# Fitting a minibinder to a Pseudomonas DUF7716 protein

The surface this binder covers is a patchwork of helices, strands and loops, where aspartates and glutamates lie among aromatic and other side chains. It belongs to a DUF7716 domain-containing protein from Pseudomonas, and the sequence here may be a single domain of it. The binder is a helical miniprotein of 77 residues.

Target sequence: MHYQQHLAFGDLIERLRQQEKTLQFCVYGAPQDTPLTLQTPCVIEAFSQITDDDEEIYPPYVIQNGLEFWFSDELLEDVVMSALHHKPTVSNTELLAAIEYYAERDCFMSFD

Starting binder: NRPILPEETRKKIIIAAAKMRQLDEEGDDDGIEAFLEGIAKKDPELYDLLFDRYEESGNEARKRKFLRILRKVKARQ

The two are predicted to dock like this:
Amino acid sequence: MHYQQHLAFGDLIERLRQQEKTLQFCVYGAPQDTPLTLQTPCVIEAFSQITDDDEEIYPPYVIQNGLEFWFSDELLEDVVMSALHHKPTVSNTELLAAIEYYAERDCFMSFD
Amino acid sequence: NRPILPEETRKKIIIAAAKMRQLDEEGDDDGIEAFLEGIAKKDPELYDLLFDRYEESGNEARKRKFLRILRKVKARQ
Repeated sequence: MHYQQHLAFGDLIERLRQQEKTLQFCVYGAPQDTPLTLQTPCVIEAFSQITDDDEEIYPPYVIQNGLEFWFSDELLEDVVMSALHHKPTVSNTELLAAIEYYAERDCFMSFD
Repeated sequence: NRPILPEETRKKIIIAAAKMRQLDEEGDDDGIEAFLEGIAKKDPELYDLLFDRYEESGNEARKRKFLRILRKVKARQ
């Protein structure tokens, strides 16, 4: 994976399953009103920053392409690894649901 | 079971966590502590959410370090 790479969200999840850790990144995407799918395009880029005045500073590529911040790599890794620990057979569709659950509530989804 | 957080709060949690990781990669532990001290003063609700985040998922050495610093800063409030 590399900065400014465009990929389907499901391909990103699959790389996280393989614990591919080549760089630290955030995930960005085009603004949308509909839920994410495994086919939804996303973009890998560097971290957004928060200044001392609580201002968010996004990488130039994100601003130039009208992208919005979606997730950090840490959030995605935590959810994927926790889910695999509890349910080794977890599907990518289930992982997508777990990621959205965690992003909305900051706690893990149950797989029971 | 935690309710759905406001979008702005969710973004703040994720970006703050990313900032702490960036400082840790730079070896700037004093920077992590100063960053968290600022949050504790200006946005104690965000501080508590970060605390809860690392209590739940702090199994990695980096995350255990963050929780230790969070406890240290909290004790000074």

All structures and mutation effects here come from computer prediction, and none is measured. Each step makes one mutation in the baseline, meaning the best design so far, and is judged against it.

## Step 1: K12->E

Problem: What does reversing a charge in the binder's first helix, K12->E, do?

Solution: Predicted binding is weaker. K12 has no steady contact with the target, and the variant cannot be placed reliably, so the contacts do not explain the result. The starting design remains the baseline.

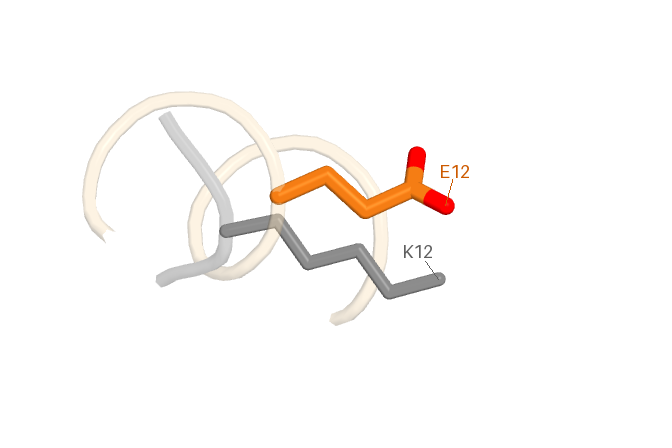
K12->E has no target residue near enough to draw; close-ups show the old side chain in gray, the new one in orange and any target residues in blue. Dashes in these pictures mark polar contacts in a single prediction; the discussion ignores those that don't recur across predictions.

## Step 2: I13->Y

Problem: How does an aromatic ring fare one position along, with I13->Y?

Solution: Computed binding goes down, and I13 stays. The isoleucine rests against target D106, while the variant's position on the target is uncertain. Tyrosine may be too bulky for this spot.

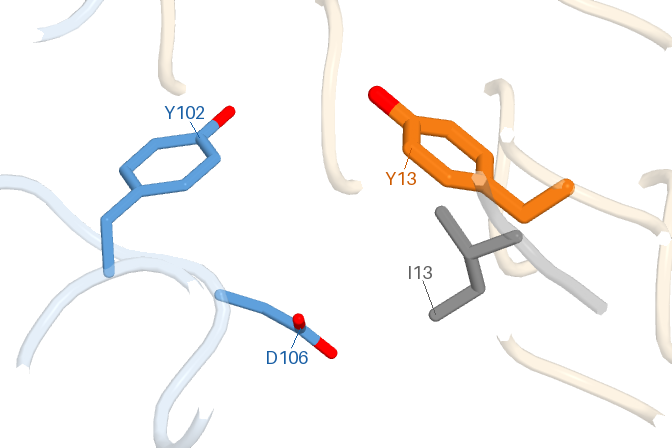
I13->Y beside target Y102 and D106.

## Step 3: E56->V

Problem: What happens when E56->V puts a small hydrophobic residue in the binder's third helix?

Solution: Predicted affinity is lower, so the mutation is dropped. Binder E56 lies against target C107 and F108 and hydrogen bonds to the F108 backbone. The variant gives no dependable complex, but valine branches right beside the backbone, a shape that may sit poorly in this helix.

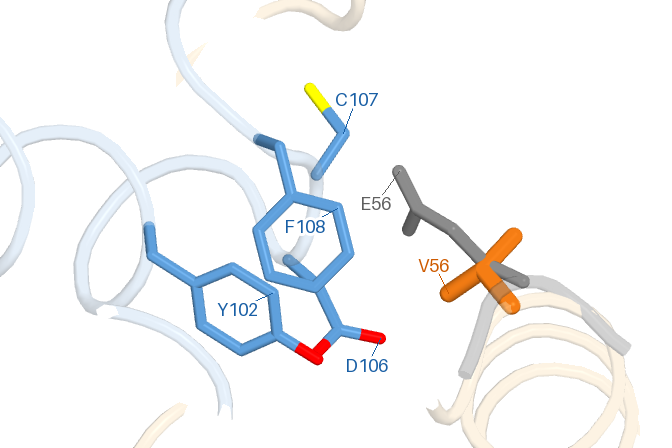
E56->V with target Y102, D106, C107 and F108.

## Step 4: N1->I

Problem: Does N1->I, at the tip of the binder's opening loop, make a difference?

Solution: It is predicted to weaken binding and is set aside. N1 hydrogen bonds to target Y101, which an isoleucine side chain cannot do. That loss is a plausible cause, though the variant has no trustworthy bound structure to check.

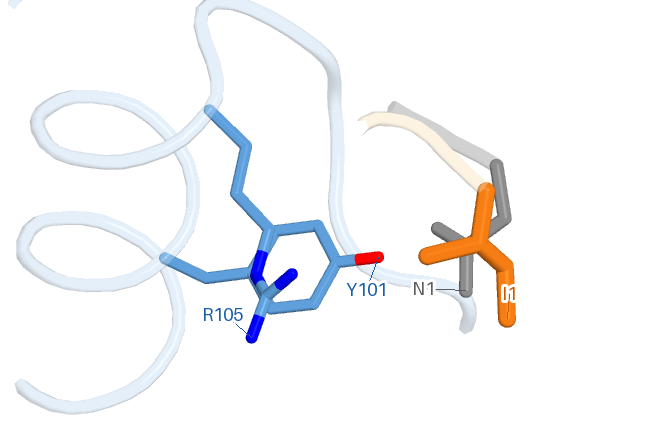
N1->I near target Y101 and R105.

## Step 5: R2->W

Problem: How does R2->W, exchanging a charge for a broad ring in the same loop, turn out?

Solution: Predicted binding is weaker, and R2 remains. The arginine leans on target R105, hydrogen bonds to the backbone of R105 and D106, and forms a salt bridge with D106. Tryptophan cannot supply that charge pairing, which may be why the variant finds no clear placement.

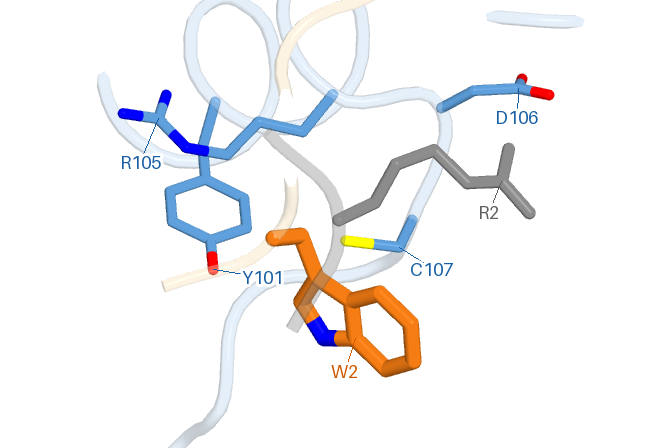
R2->W with target Y101, R105, D106 and C107.

## Step 6: I4->R

Problem: What about adding a positive charge to the opening loop with I4->R?

Solution: Computed binding goes down, leaving the baseline unchanged. I4 nestles against target E104 and R105, and with arginine the binding arrangement is unresolved. Those charged residues have hydrocarbon stems, which probably suit a nonpolar neighbor.

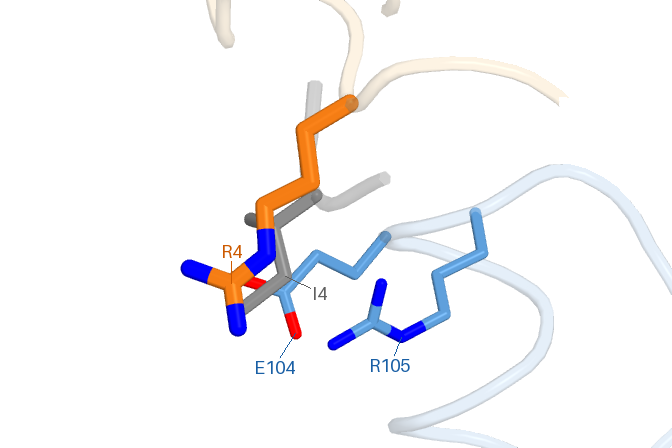
I4->R beside target E104 and R105.

## Step 7: E56->I

Problem: Back in the binder's third helix, how does E56->I, one carbon larger than valine, perform?

Solution: Predicted affinity is lower, and glutamate stays. No reliable complex shows what replaces its contacts with target C107 and F108. Isoleucine and valine are both hydrophobic and branched at the beta carbon, which suggests that this kind of side chain fits badly here.

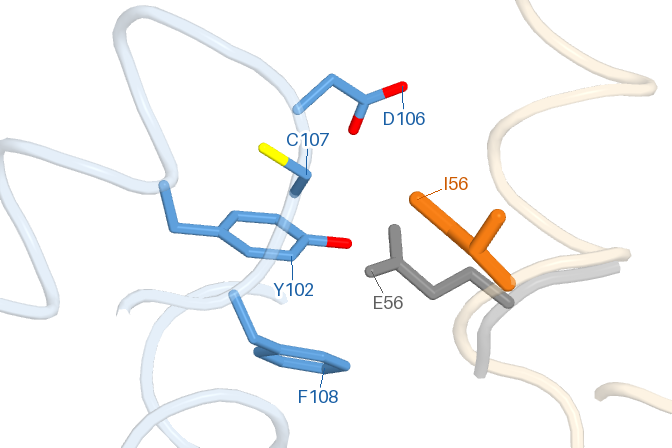
E56->I with target Y102, D106, C107 and F108.

## Step 8: I14->V

Problem: What comes of trimming one carbon from a side chain in the first helix, I14->V?

Solution: Predicted binding is much stronger, and V14 enters the baseline. Both side chains pack against target F69, while elsewhere binder R62 gains a hydrogen bond to target Q24. The smaller residue may let the helix settle more comfortably, though the contacts alone hardly account for so large an effect.

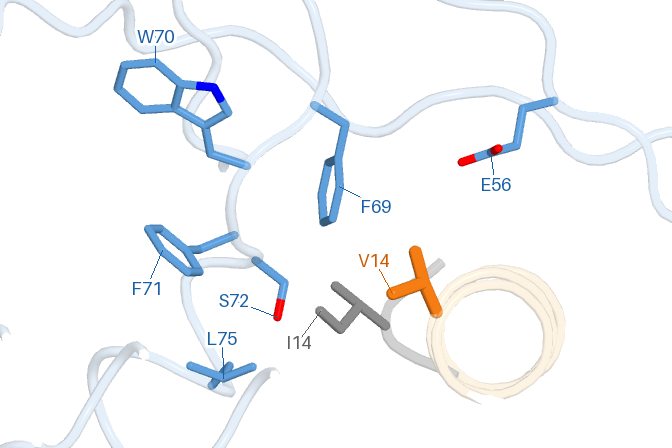
I14->V among target E56, F69, W70, F71, S72 and L75.

## Step 9: R21->W

Problem: Farther along the first helix, what is the effect of R21->W?

Solution: Computed binding goes down sharply, so R21 is retained. In the baseline it touches target Q24, F47 and E74, hydrogen bonds to Q24, and forms salt bridges with D73 and E74. The variant cannot be positioned with confidence, plausibly because a rigid, neutral ring cannot serve those acidic neighbors.

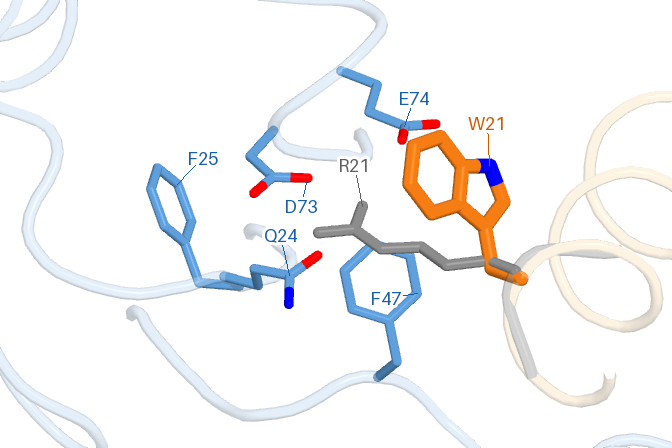
R21->W, with the variant laid onto the earlier design's pose, near target Q24, F25, F47, D73 and E74.

## Step 10: K19->Y

Problem: How does the same helix respond to K19->Y?

Solution: Predicted affinity is far lower, and the baseline keeps K19. The lysine lies against target I50, whereas the tyrosine variant has no well-defined binding mode. With target D52 and D54 nearby, a flexible, positive side chain probably suits this area better than a ring.

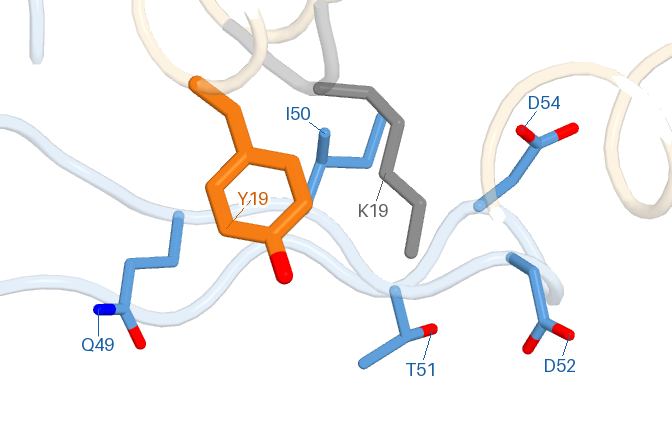
K19->Y beside target Q49, I50, T51, D52 and D54.

## Step 11: I4->T

Problem: I4->T keeps a branched side chain in the opening loop but makes it smaller and polar, so what follows?

Solution: The mutation is predicted to weaken binding greatly and is not kept. Isoleucine's packing with target E104 and R105 gives way to an uncertain complex. Branching alone seems insufficient, and the amount of nonpolar surface may be what matters.

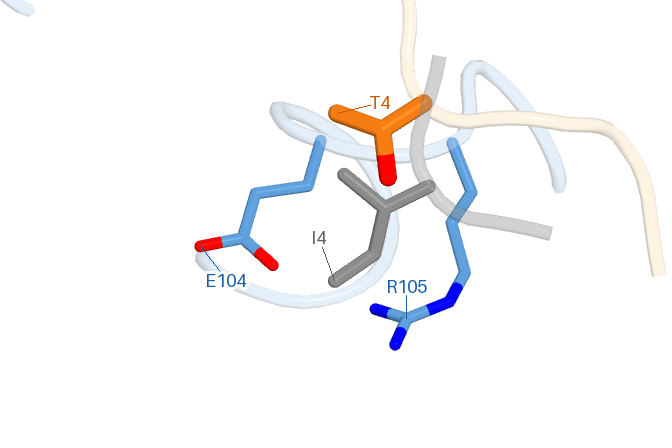
I4->T next to target E104 and R105.

## Step 12: F35->R

Problem: What does F35->R, replacing a ring with a charge in the second helix, do?

Solution: Computed binding goes up by a wide margin, and R35 joins V14 in the baseline. Phenylalanine only grazes target D54, but arginine forms a salt bridge with it, the likely source of the gain.

Other contacts shift too. Binder K19 gains a hydrogen bond to the backbone of target I50, and binder R62 now packs against target E74 and pairs with E77. Binder E60 no longer sits near the like charge of target E77, while binder R21 and R62 lose their hydrogen bonds to target Q24.

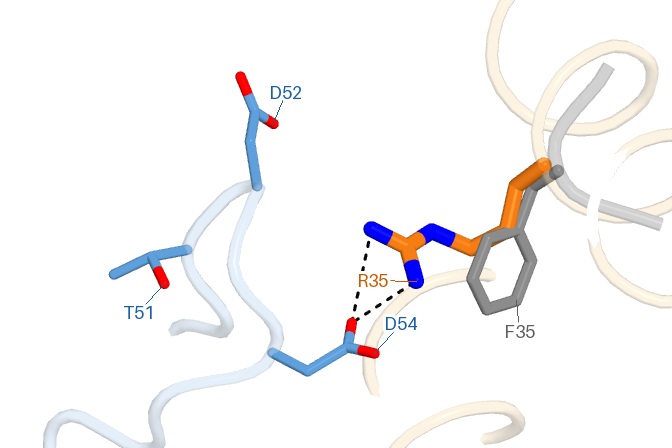
F35->R with target T51, D52 and D54.

## Step 13: S57->L

Problem: How does S57->L, in the loop after the third helix, compare?

Solution: Predicted binding is about the same, so S57 stays. Serine's hydrogen bond to target D78 is exchanged for leucine packing against target E74, and the backbone of binder G58 picks up D78. Binder R21 and E25 gain hydrogen bonds to target Q24, but R21 lets go of target E74 and binder I15 leaves target I50. These changes appear to cancel.

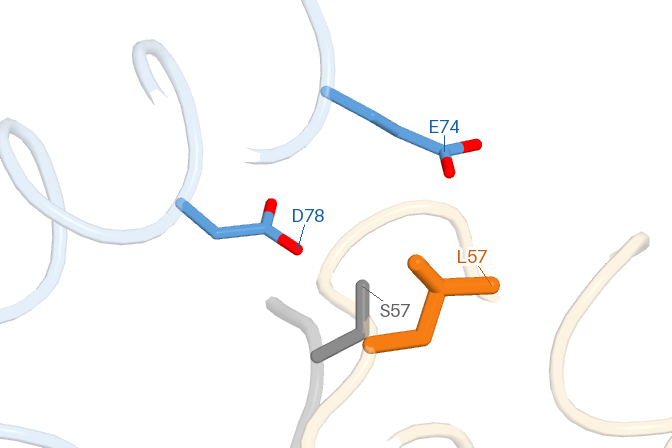
S57->L beside target E74 and D78.

## Step 14: E56->A

Problem: What if E56->A cuts this binder side chain in the third helix back to a methyl group?

Solution: Predicted affinity is essentially unchanged, and the baseline holds. Glutamate here hydrogen bonds to target Y102 and touches F108, and alanine keeps only the F108 contact. Shedding a negative charge near target D106 may offset the lost bond. Alanine also suits helices better than valine or isoleucine, although those results come from a different baseline.

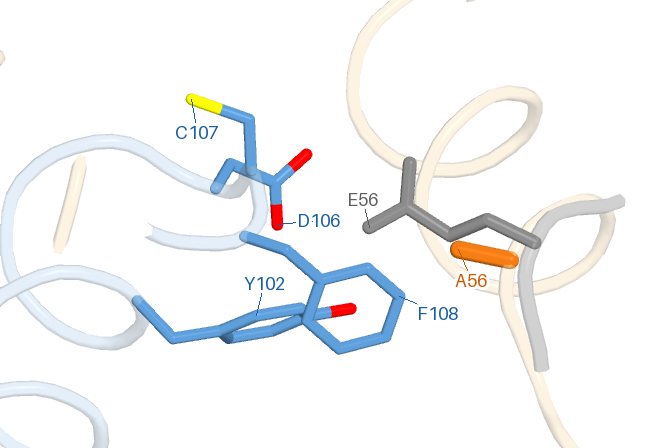
E56->A with target Y102, D106, C107 and F108.

## Step 15: I4->N

Problem: How does an amide do in the opening loop, with I4->N?

Solution: Predicted binding is much weaker, and I4 remains. Asparagine hydrogen bonds to target R105 but gives up the packing against E104 and R105. Despite new hydrogen bonds elsewhere, salt bridges disappear from binder R21 to target E74 and from binder R62 to target E77 and D78. Together with arginine and threonine, this points to a need for hydrophobic packing at position 4.

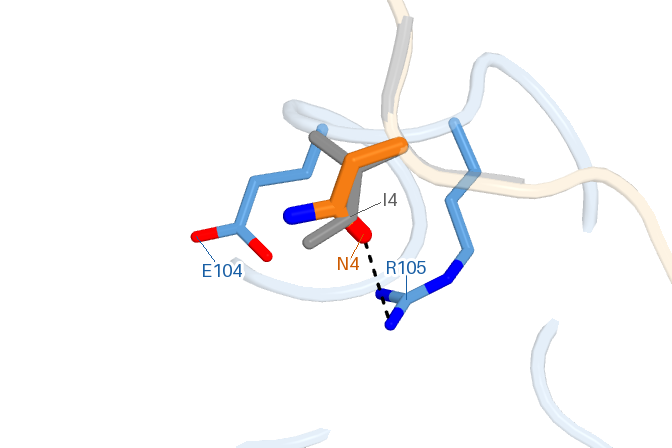
I4->N beside target E104 and R105.

## Step 16: E56->Q

Problem: What happens when E56->Q keeps this binder residue's shape but removes its charge?

Solution: It is predicted to strengthen binding, and Q56 is carried forward. Glutamine preserves the hydrogen bond to target Y102 and the packing against F108, and adds a hydrogen bond to the backbone of target D106. Its amide can donate a hydrogen bond, which a charged glutamate cannot.

Binder L49 also gains contact with target D106, and binder G58 with target D78. Both contacts appear with alanine too, so glutamine's own bonding is the likelier explanation.

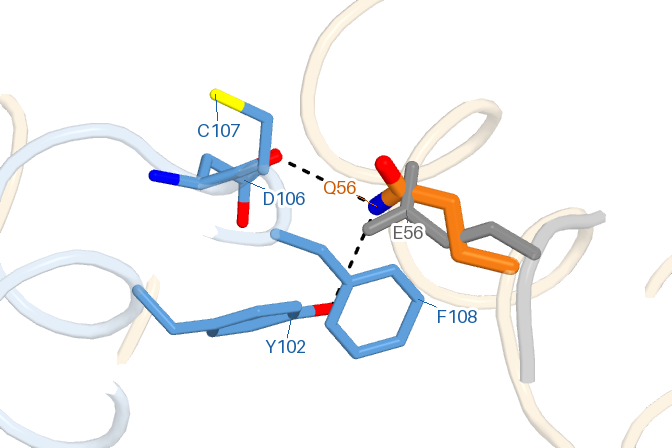
E56->Q with target Y102, D106, C107 and F108.

## Step 17: Q56->R

Problem: Does a positive charge at the same position, Q56->R, change anything?

Solution: Computed binding stays roughly level, so Q56 is kept. Arginine retains glutamine's contacts, adds packing against target Y102 and D106, and forms a salt bridge with D106, while binder L49 loses touch with that residue. The cost of ordering a long side chain may absorb any benefit.

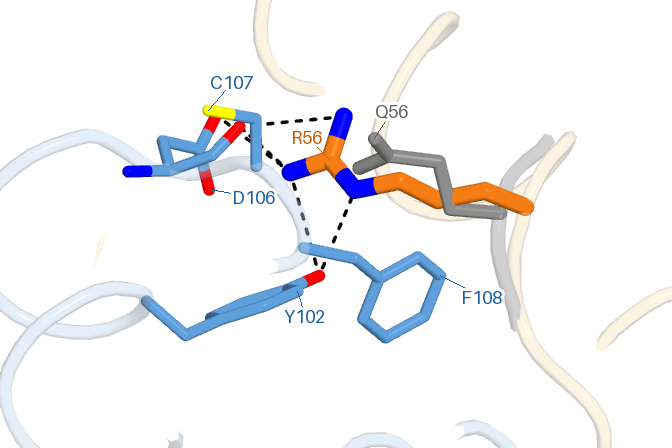
Q56->R among target Y102, D106, C107 and F108.

## Step 18: R71->E

Problem: What does a charge reversal in the fourth helix, R71->E, bring?

Solution: Predicted affinity is much the same, and R71 stays. Neither side chain makes lasting contact with the target, and the rest of the interface is unchanged, as might be expected of a position away from the binding site.

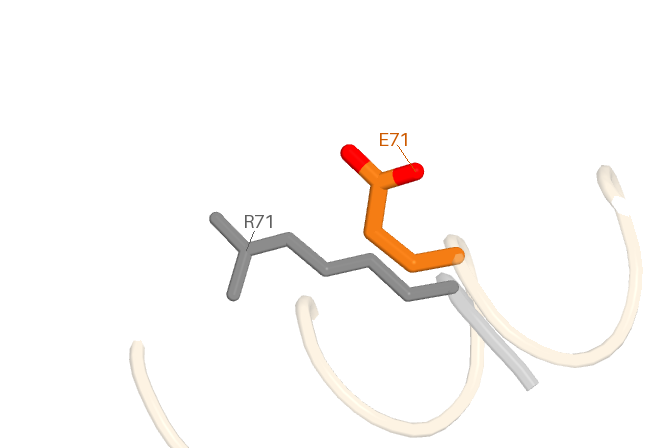
R71->E, with no target residue close enough to draw.

## Step 19: E25->D

Problem: How does shortening an acidic side chain in the first helix, E25->D, play out?

Solution: Predicted binding holds about steady, and the baseline keeps E25. Either residue only brushes target Q24. Hydrogen bonds appear from binder R21 to target Q24 and from binder N59 to target E74, while the one from binder S57 to target D78 goes, apparently an even trade.

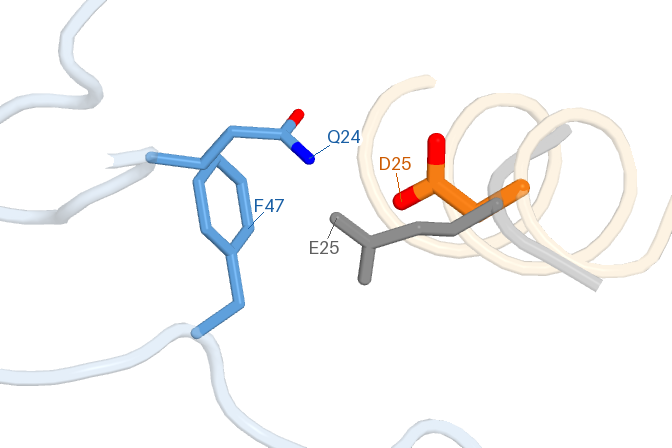
E25->D near target Q24 and F47.

## The design with I14->V, F35->R and E56->Q

The best design of the series carries these three mutations, and its predicted binding is far stronger than that of the starting binder.

Final binder: NRPILPEETRKKIVIAAAKMRQLDEEGDDDGIEARLEGIAKKDPELYDLLFDRYEQSGNEARKRKFLRILRKVKARQ

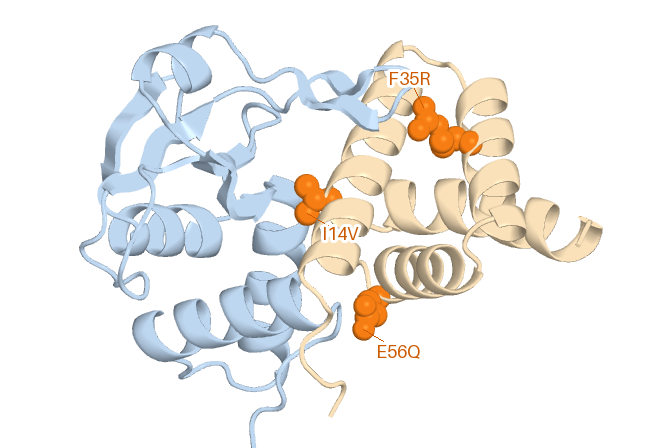
The whole final complex, with the target in pale blue, the binder in pale orange and the side chains that differ from the start as orange spheres.

## What this target wants from a binder

The predictions favor positive side chains placed opposite the target's acidic groups. In the final complex, binder R2 pairs with target D106, K19 with target D52, R21 with target D73 and E74, and R35 with target D54. At each of these positions, the aromatic alternative gives weaker predicted binding. Binder R53 and R62 form further salt bridges, though no step tests them.

Among the charges, the predictions favor nonpolar side chains of modest size: isoleucine at binder position 4 against target E104 and R105, isoleucine at 13 against target D106, and valine at 14 against target F69. At binder position 56, they favor a side chain that hydrogen bonds to both target Y102 and the D106 backbone while resting on F108. Glutamine does this, and arginine serves about equally well.

The changes to avoid, by the same predictions, are polar or charged residues at binder position 4, a bulky ring at 13, and aromatics in place of the paired charges. On the starting design, valine or isoleucine at 56, isoleucine at 1 and glutamate at 12 also lower predicted affinity. Binder positions 25, 57 and 71 each tolerate the one mutation tried there, with no clear gain.